# Reshaping a minibinder for UPF0102 protein DFR26_0923

The target is UPF0102 protein DFR26_0923 from Paraperlucidibaca.

Target sequence: MANTPQPLRAGSPTQHQGRYAERDACALLIAAGHTVITQNYCCRAGEIDIISLNFHGKLVFTEVRWRQSQQFGGAVATITAQKQRKLIKTAGFFLRRHPHYATFCTRFDVIAYSGSPPHWQRDWLRGAFSAF

Starting binder sequence: MKSLEERMLEELDKVAAKFPPKDPKKQEKYKENVEIMKYVAKEWVEDGKKVPDEAPAIAEKKMREIFKRLGFSDEMIEEVIAIARKYLKEAKQ

Modelled complex:
């Protein structure tokens, strides 16, 4: 009566590490003086992980990225032009829904993680790409 | 050749080395707080390039508040601020 074990579900440790990266990124932004407006903003154009104001009052849209391996080239090189355009479009939907932010200076950041806590590498890339 | 930002970060590392935590158990937290301080200083200098001379004083007050929350001494904070001001002035040339 031997039971054949089911294959382990792919991606479970990756889902855990992604959530830890998002929590660490939020804590980092707060410790650096940002006020978090919302997390995991979703609309029909896409999703933005963190929307915050920095201590200068600039509106910052942050993408959090995590990779299990510490491959050469880091994390920022993996954001395609298509992904950048999607993030910009999503930020536009946010601004239409929140018109009091319409005149704010804006910035798109990436916070990139590689490896696993507590030994992961973290890079905060301010202004990683522009709206154009 | 070192960029202006690289030079500022090296000076900030030297300041951090002058003010180590007395308790060795706090060394990892101190390293994390120094990394946050360096991000804040970079952000202050970069955004300060685009504003009139009087506007950075308000953001400087907020930067001091951040550094106090990170647990840095007033003496260390004043050295960090002096370095950030030096590099903001150089960046506006």
């Amino acid at each position: 009566m031997a039971n054949t074990p089911q294959p382990l579900r792919a991606g479970s440790p990756t889902q855990h590490q992604g959530r830890y990266a998002e929590r660490d990124a939020c804590a980092l932004l707060i410790a650096a003086g940002h006020t978090v407006i919302t997390q995991n903003y979703c609309c029909r154009a896409g999703e933005i992980d963190i929307i915050s104001l920095n201590f200068h009052g600039k509106l910052v849209f942050t993408e959090v990225r995590w990779r299990q391996s510490q491959q050469f080239g880091g994390a920022v090189a993996t954001i395609t032009a298509q992904k950048q355009r999607k993030l910009i479009k999503t930020a536009g939907f946010f601004l239409r829904r929140h018109p009091h932010y319409a005149t704010f200076c804006t910035r798109f950041d990436v916070i990139a993680y590689s490896g696993s806590p507590p030994h992961w590498q973290r890079d905060w890339l301010r202004g990683a790409f522009s709206a154009f | 050749m070192k960029s202006l930002e690289e030079r500022m970060l090296e000076e900030l590392d030297k300041v951090a080395a002058k003010f180590p935590p007395k308790d060795p158990k706090k060394q990892e937290k101190y390293k994390e707080n120094v990394e946050i301080m360096k991000y804040v200083a970079k952000e202050w200098v970069e955004d300060g390039k685009k504003v009139p001379d009087e506007a950075p004083a308000i953001a400087e007050k907020k930067m001091r508040e951040i550094f106090k929350r990170l647990g840095f001494s007033d003496e260390m904070i004043e050295e960090v601020i002096a370095i950030a001001r030096k590099y903001l002035k150089e960046a506006k040339q």

All structures and binding outcomes here are computed predictions, not laboratory measurements.

## Helix 2 and the nonpolar patch

The first candidate is E32F/E46K, both on binder helix 2. E32 forms a salt bridge with target R122, and E46 grazes target R126. This variant is predicted to bind far worse than the start, which remains the current lead. No reliable bound arrangement emerges. Removing a salt bridge and putting lysine near an arginine could both contribute.

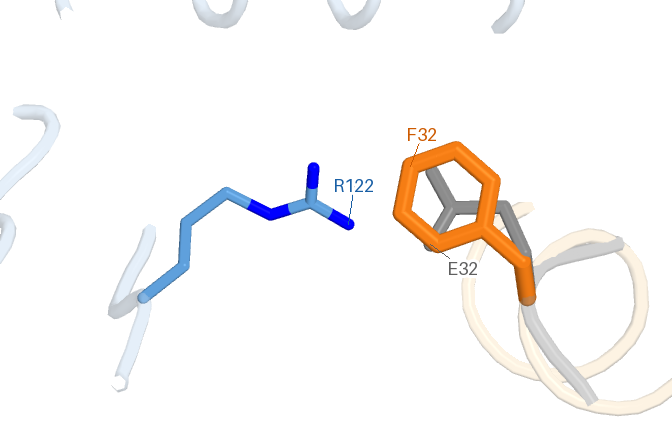
E32F is overlaid on the earlier pose beside target R122, with the old side chain gray, the new one orange and the target blue. Dashes in these pictures mark polar contacts in a single prediction; the text goes by what most predictions agree on, which may be fewer bonds.

Next is I36V/W44F, also on helix 2, where I36 rests against target L28, A31 and A32, and W44 against target F55. Predicted binding goes up, and both mutations enter the current lead. V36 keeps A31 and A32, while F44 only brushes target F55 and H56. Binder M63 now meets F55, and binder D47 gains packing against target K58 and a salt bridge to target R107. The smaller side chains may let their neighbours settle closer.

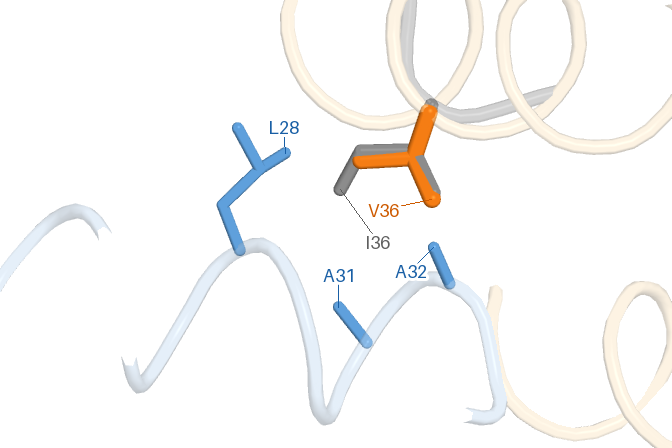
I36V is shown with target L28, A31 and A32.

Y39I/K50Q replaces a helix 2 tyrosine lying on target L28 and W124, and a lysine close to the like charge of target K58. Introduced into the binder, the pair compromises predicted affinity and is dropped. I39 keeps W124 but loses L28, and Q50 makes no lasting contact. Losing the ring's reach probably costs more than easing the repulsion returns.

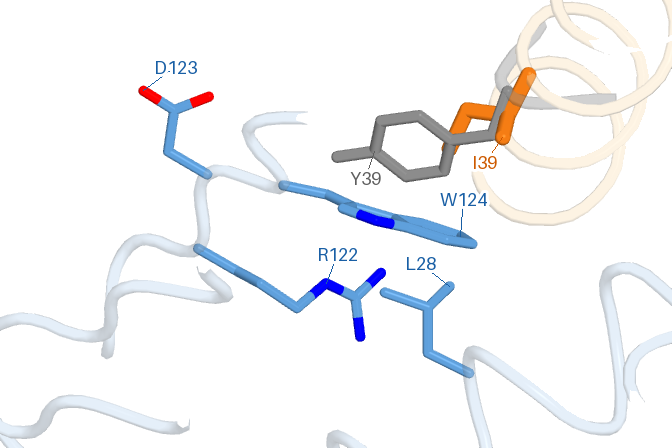
Y39I is shown with target L28, R122, D123 and W124.

## Where helices 2 and 3 meet the target

V40M/I66L changes V40 on helix 2, which touches target A32 and F55, and I66 on helix 3, which covers both of those and target G33. If these mutations are made, the binder is expected to bind far worse than the current lead. M40 keeps valine's partners, but L66 holds only G33, and binder D47 loses its packing against target K58. Shape seems to matter here, since both replacements are still hydrophobic.

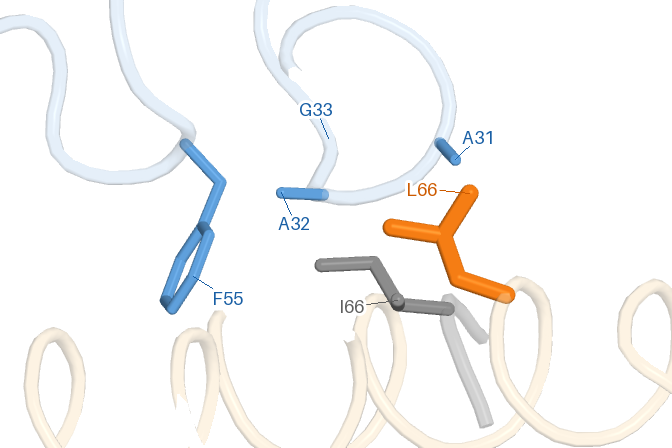
I66L is shown with target A31, A32, G33 and F55.

K42W/I66H alters the same isoleucine along with helix 2's K42, which lies against target R126 despite their shared charge. Modelled binding is greatly diminished. W42 stays on R126, while H66 contacts target A31 and F55 and hydrogen-bonds to the A31 backbone. Binder F44 gains target H56, but binder E43 and M63 lose F55. The new hydrogen bond may be poor compensation for disturbed packing.

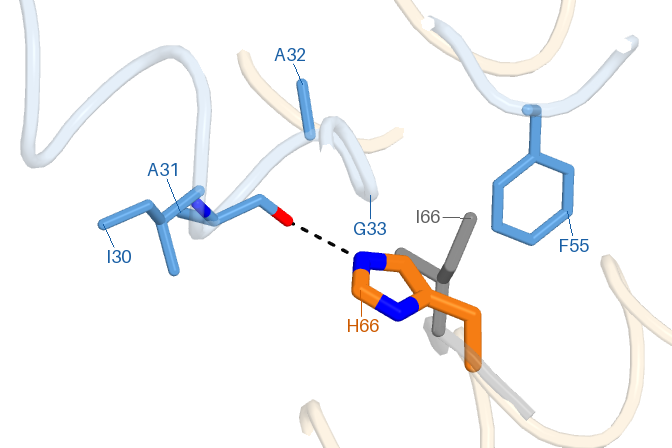
I66H is shown with target A31, A32, G33 and F55.

## The charged end of helix 2

K42R/E43D/E46R/D47G changes two neighbours of target R126, K42 and E46, and two well-connected acids. E43 hydrogen-bonds to target H34 and N54, touches F55 and pairs with R107. D47 hydrogen-bonds to target N54, touches H56 and pairs with K58 and R107. The binder carrying all four is predicted to underperform the current lead badly. D43 still forms salt bridges, to R107 and R126, but G47 only skims H56, and both new arginines sit near R126. Lost salt bridges and added repulsion are the likely causes.

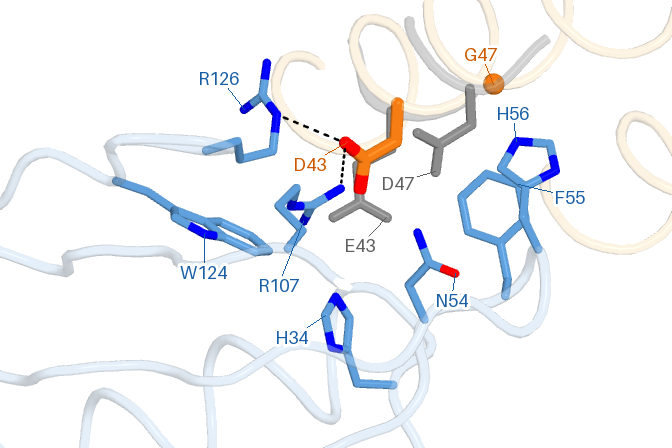
E43D and D47G are shown with target H34, N54, F55, H56, R107 and R126.

K42M/D47E/K49A/F72L revisits the lysine on target R126 and the acid on target K58 and R107. Binder K49, on helix 2, and F72, in a loop, have no persistent target contact. For this variant the predicted interface is stronger, and all four mutations join the current lead. M42 lies against R126, E47 keeps both salt bridges, and binder E46 now pairs with R126. Removing the lysine's charge plausibly helps, though no mutation is isolated. The gain comes despite the binder losing the links from E5 to target R126, E43 to H34, residue 47 to N54 and M63 to F55.

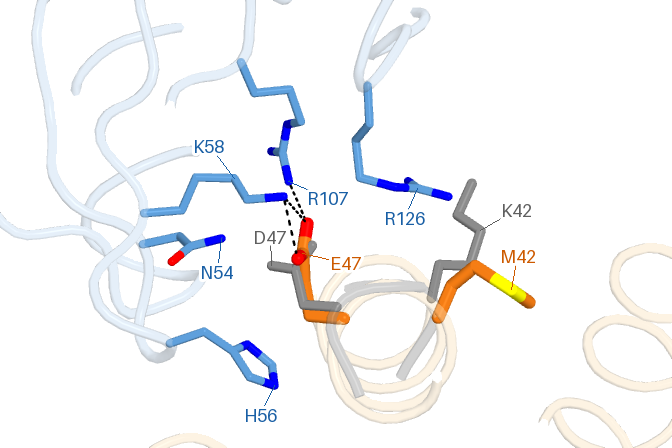
D47E and K42M are shown with target N54, H56, K58, R107 and R126.

## Around target A32 and F55

V36L/I66F enlarges two binder residues, V36 over target A31 and A32, and I66 over target A32, G33 and F55. Predicted binding goes sharply down. The complex cannot be placed with confidence, but alanine and glycine leave the target backbone close at hand, so there may be little room for bulk.

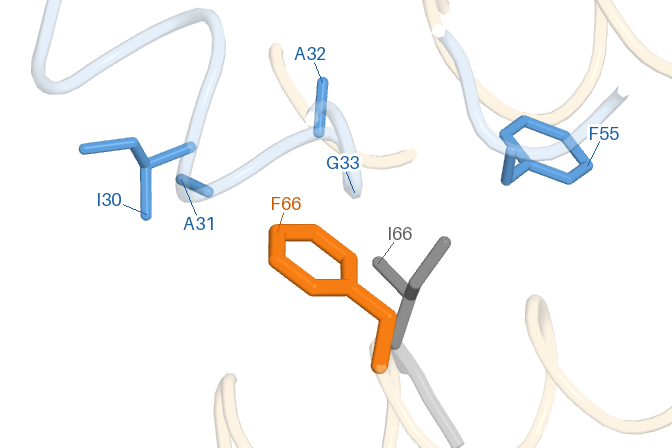
I66F is overlaid on the earlier pose with target A31, A32, G33 and F55.

F44L/K62L changes helix 2's F44, lightly touching target F55 and H56, and helix 3's K62, lying against F55. Together they severely compromise computed affinity. L44 now sits against F55, while L62 hardly reaches it. This modest exchange does not explain so large a loss.

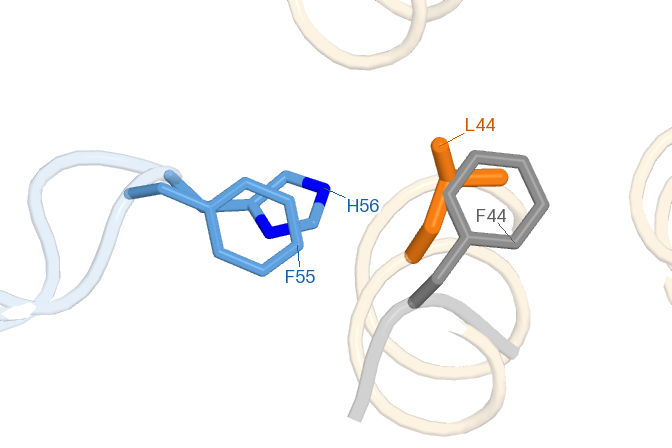
F44L is shown with target F55 and H56.

V40F/M42W puts aromatic rings where the binder's valine meets target A32 and F55 and its methionine meets target R126. With these changes, the binder is expected to bind far worse. No convincing complex forms. Crowding is a reasonable guess, and it fits the earlier candidates containing M40 or W42.

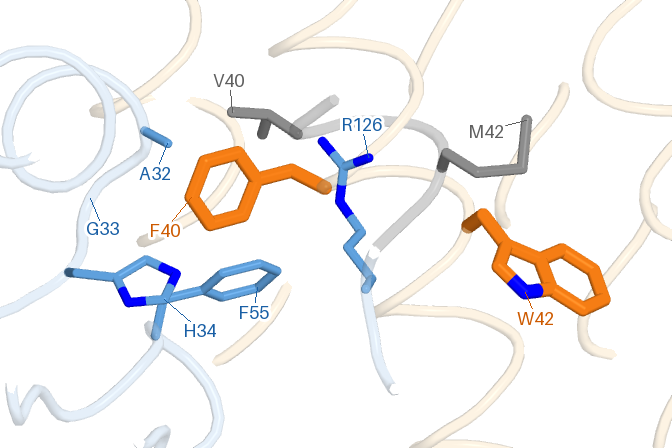
V40F and M42W are shown with target A32, G33, H34, F55 and R126.

## Facing target N54, K58, R107 and R126

E43M/E47P/R69G/L70I removes two binder acids: E43, on target N54, R107 and R126, and E47, on target H56, K58 and R107. On helix 3, R69 and L70 just graze target G33 and A31, respectively. Modelled binding is much diminished. The binder adopts a different pose, with M43 on target A91, A131 and F132, P47 on C105 and I70 on K89. The acids probably help fix its position, and proline may also distort helix 2.

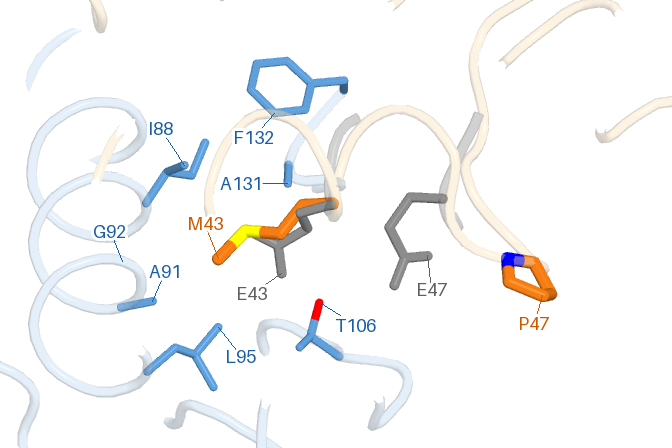
E43M and E47P are shown, with the binders superimposed, near target A91, T106, A131 and F132.

E46R/E47F replaces the binder glutamates paired with target R126 and with target K58 and R107, respectively. In prediction, this candidate falls far short of the current lead. It has no dependable docking, as might follow from removing these salt bridges and facing one arginine with another.

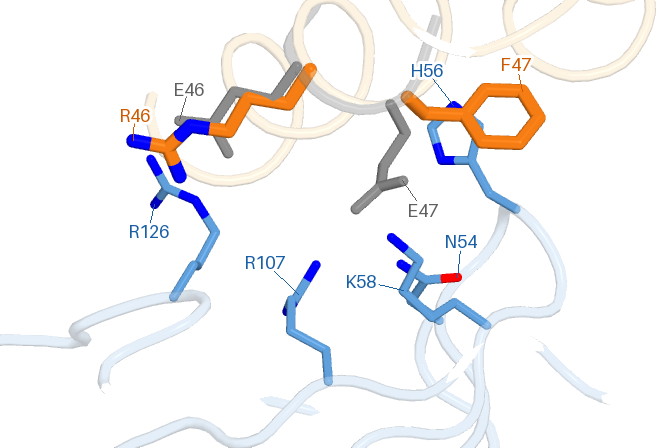
E47F and E46R are overlaid on the earlier pose with target H56, K58, R107 and R126.

V40I/E47R slightly enlarges the valine on target A32 and F55, and reverses the charge facing target K58 and R107. The predicted interface is far weaker. I40 keeps both partners, but R47 retains only target H56. Binder E43 gains a salt bridge to target R126 but loses packing against N54, and binder M42 leaves R126. Charge reversal looks the likelier culprit, though I40 may contribute.

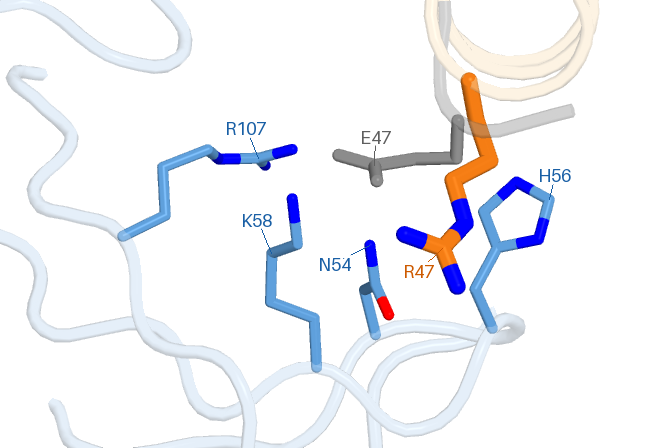
E47R is shown with target N54, H56, K58 and R107.

E5Q/E35I/E43A/M63H spans three binder helices. E5 brushes target R126, E35 has no stable partner, E43 bonds to target N54 and R107, and M63 skims target F55. Computed binding drops steeply, and the binder's placement becomes uncertain. Losing E43, much the best connected of the four, is the simplest explanation.

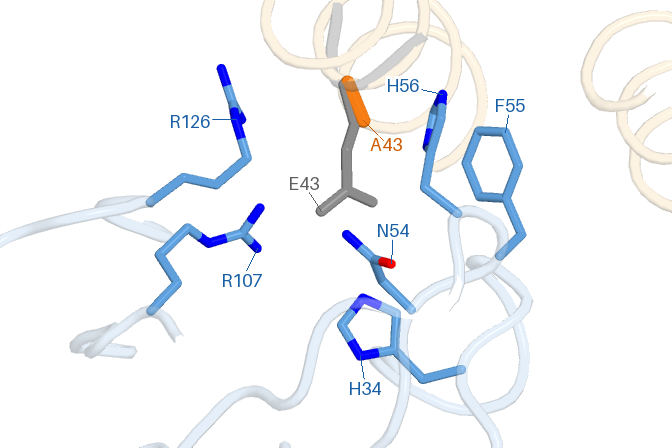
E43A is overlaid on the earlier pose with target H34, N54, R107 and R126.

K29A/E47D trims a helix 2 lysine with no regular contact and shortens the acid on target H56, K58 and R107. Predicted affinity is roughly conserved, and the current lead stays. D47 keeps those contacts and hydrogen-bonds to target N54, while binder E5 regains target R126 and binder E43 regains target H34. Charge apparently matters more than length at position 47, suggesting that the earlier gain owed little to D47E.

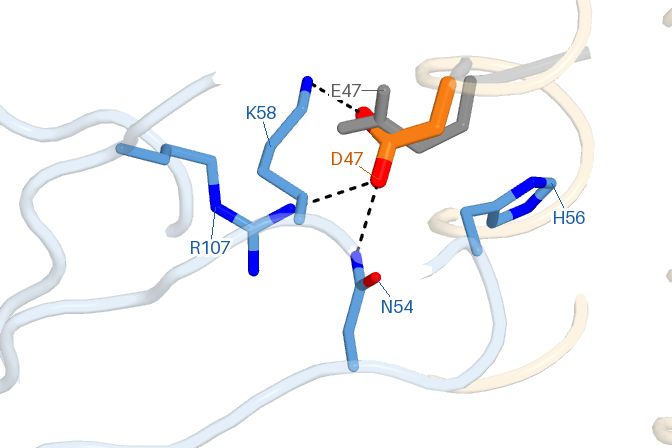
E47D is shown with target N54, H56, K58 and R107.

E35D/E43P/K62I/L70A changes the binder's unengaged E35, E43 on target N54, R107 and R126, K62 on target F55, and L70 at the edge of target A31. If these mutations are made, binding is expected to be far worse. No trustworthy pose results. Proline removes the carboxylate and may bend helix 2, although the other mutations could share the blame.

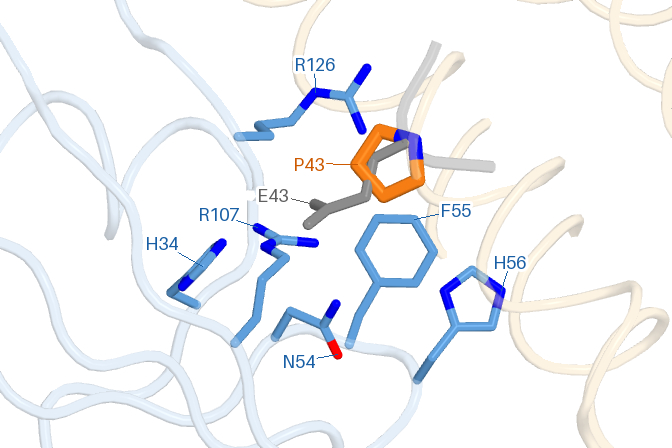
E43P is shown with target H34, N54, F55, R107 and R126.

## The whole interface

The best design carries I36V/K42M/W44F/D47E/K49A/F72L and is predicted to bind far better than the start, with a confidently modelled interface.

Final binder sequence: MKSLEERMLEELDKVAAKFPPKDPKKQEKYKENVEVMKYVAMEFVEEGAKVPDEAPAIAEKKMREIFKRLGLSDEMIEEVIAIARKYLKEAKQ

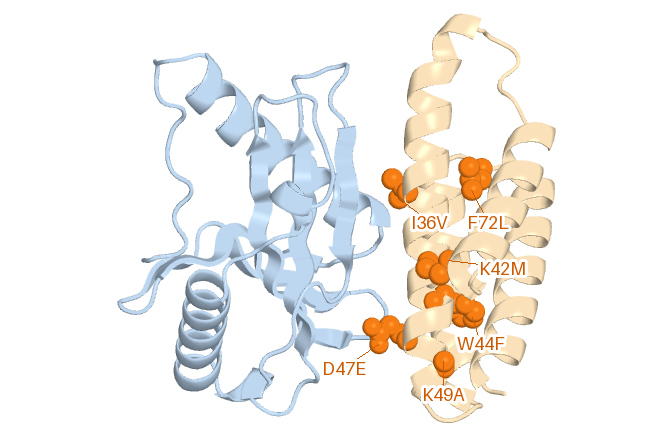
The final complex has the target in pale blue, the binder in pale orange and the side chains that differ from the start as orange spheres.

The predictions favor a binder whose helix 2 offers acids to the target's basic residues: E32 for R122, E43 for R107 and neighbouring N54, E46 for R126, and either aspartate or glutamate at 47 for K58 and R107. Uncharged, flexible methionine appears to suit position 42 beside target R126.

On the nonpolar patch, they favor binder Y39 across target L28 and W124, compact valines at 36 and 40 around target A32, and I66 over target A32, G33 and F55. Binder A59 and K62 also lie against F55, with F44 at its edge. Because every candidate combines mutations, these single-position preferences remain inferences. The predictions argue against extra bulk at 36 or 40, a different shape at 66, positive charge at 46 or 47, proline within helix 2, and replacing E43.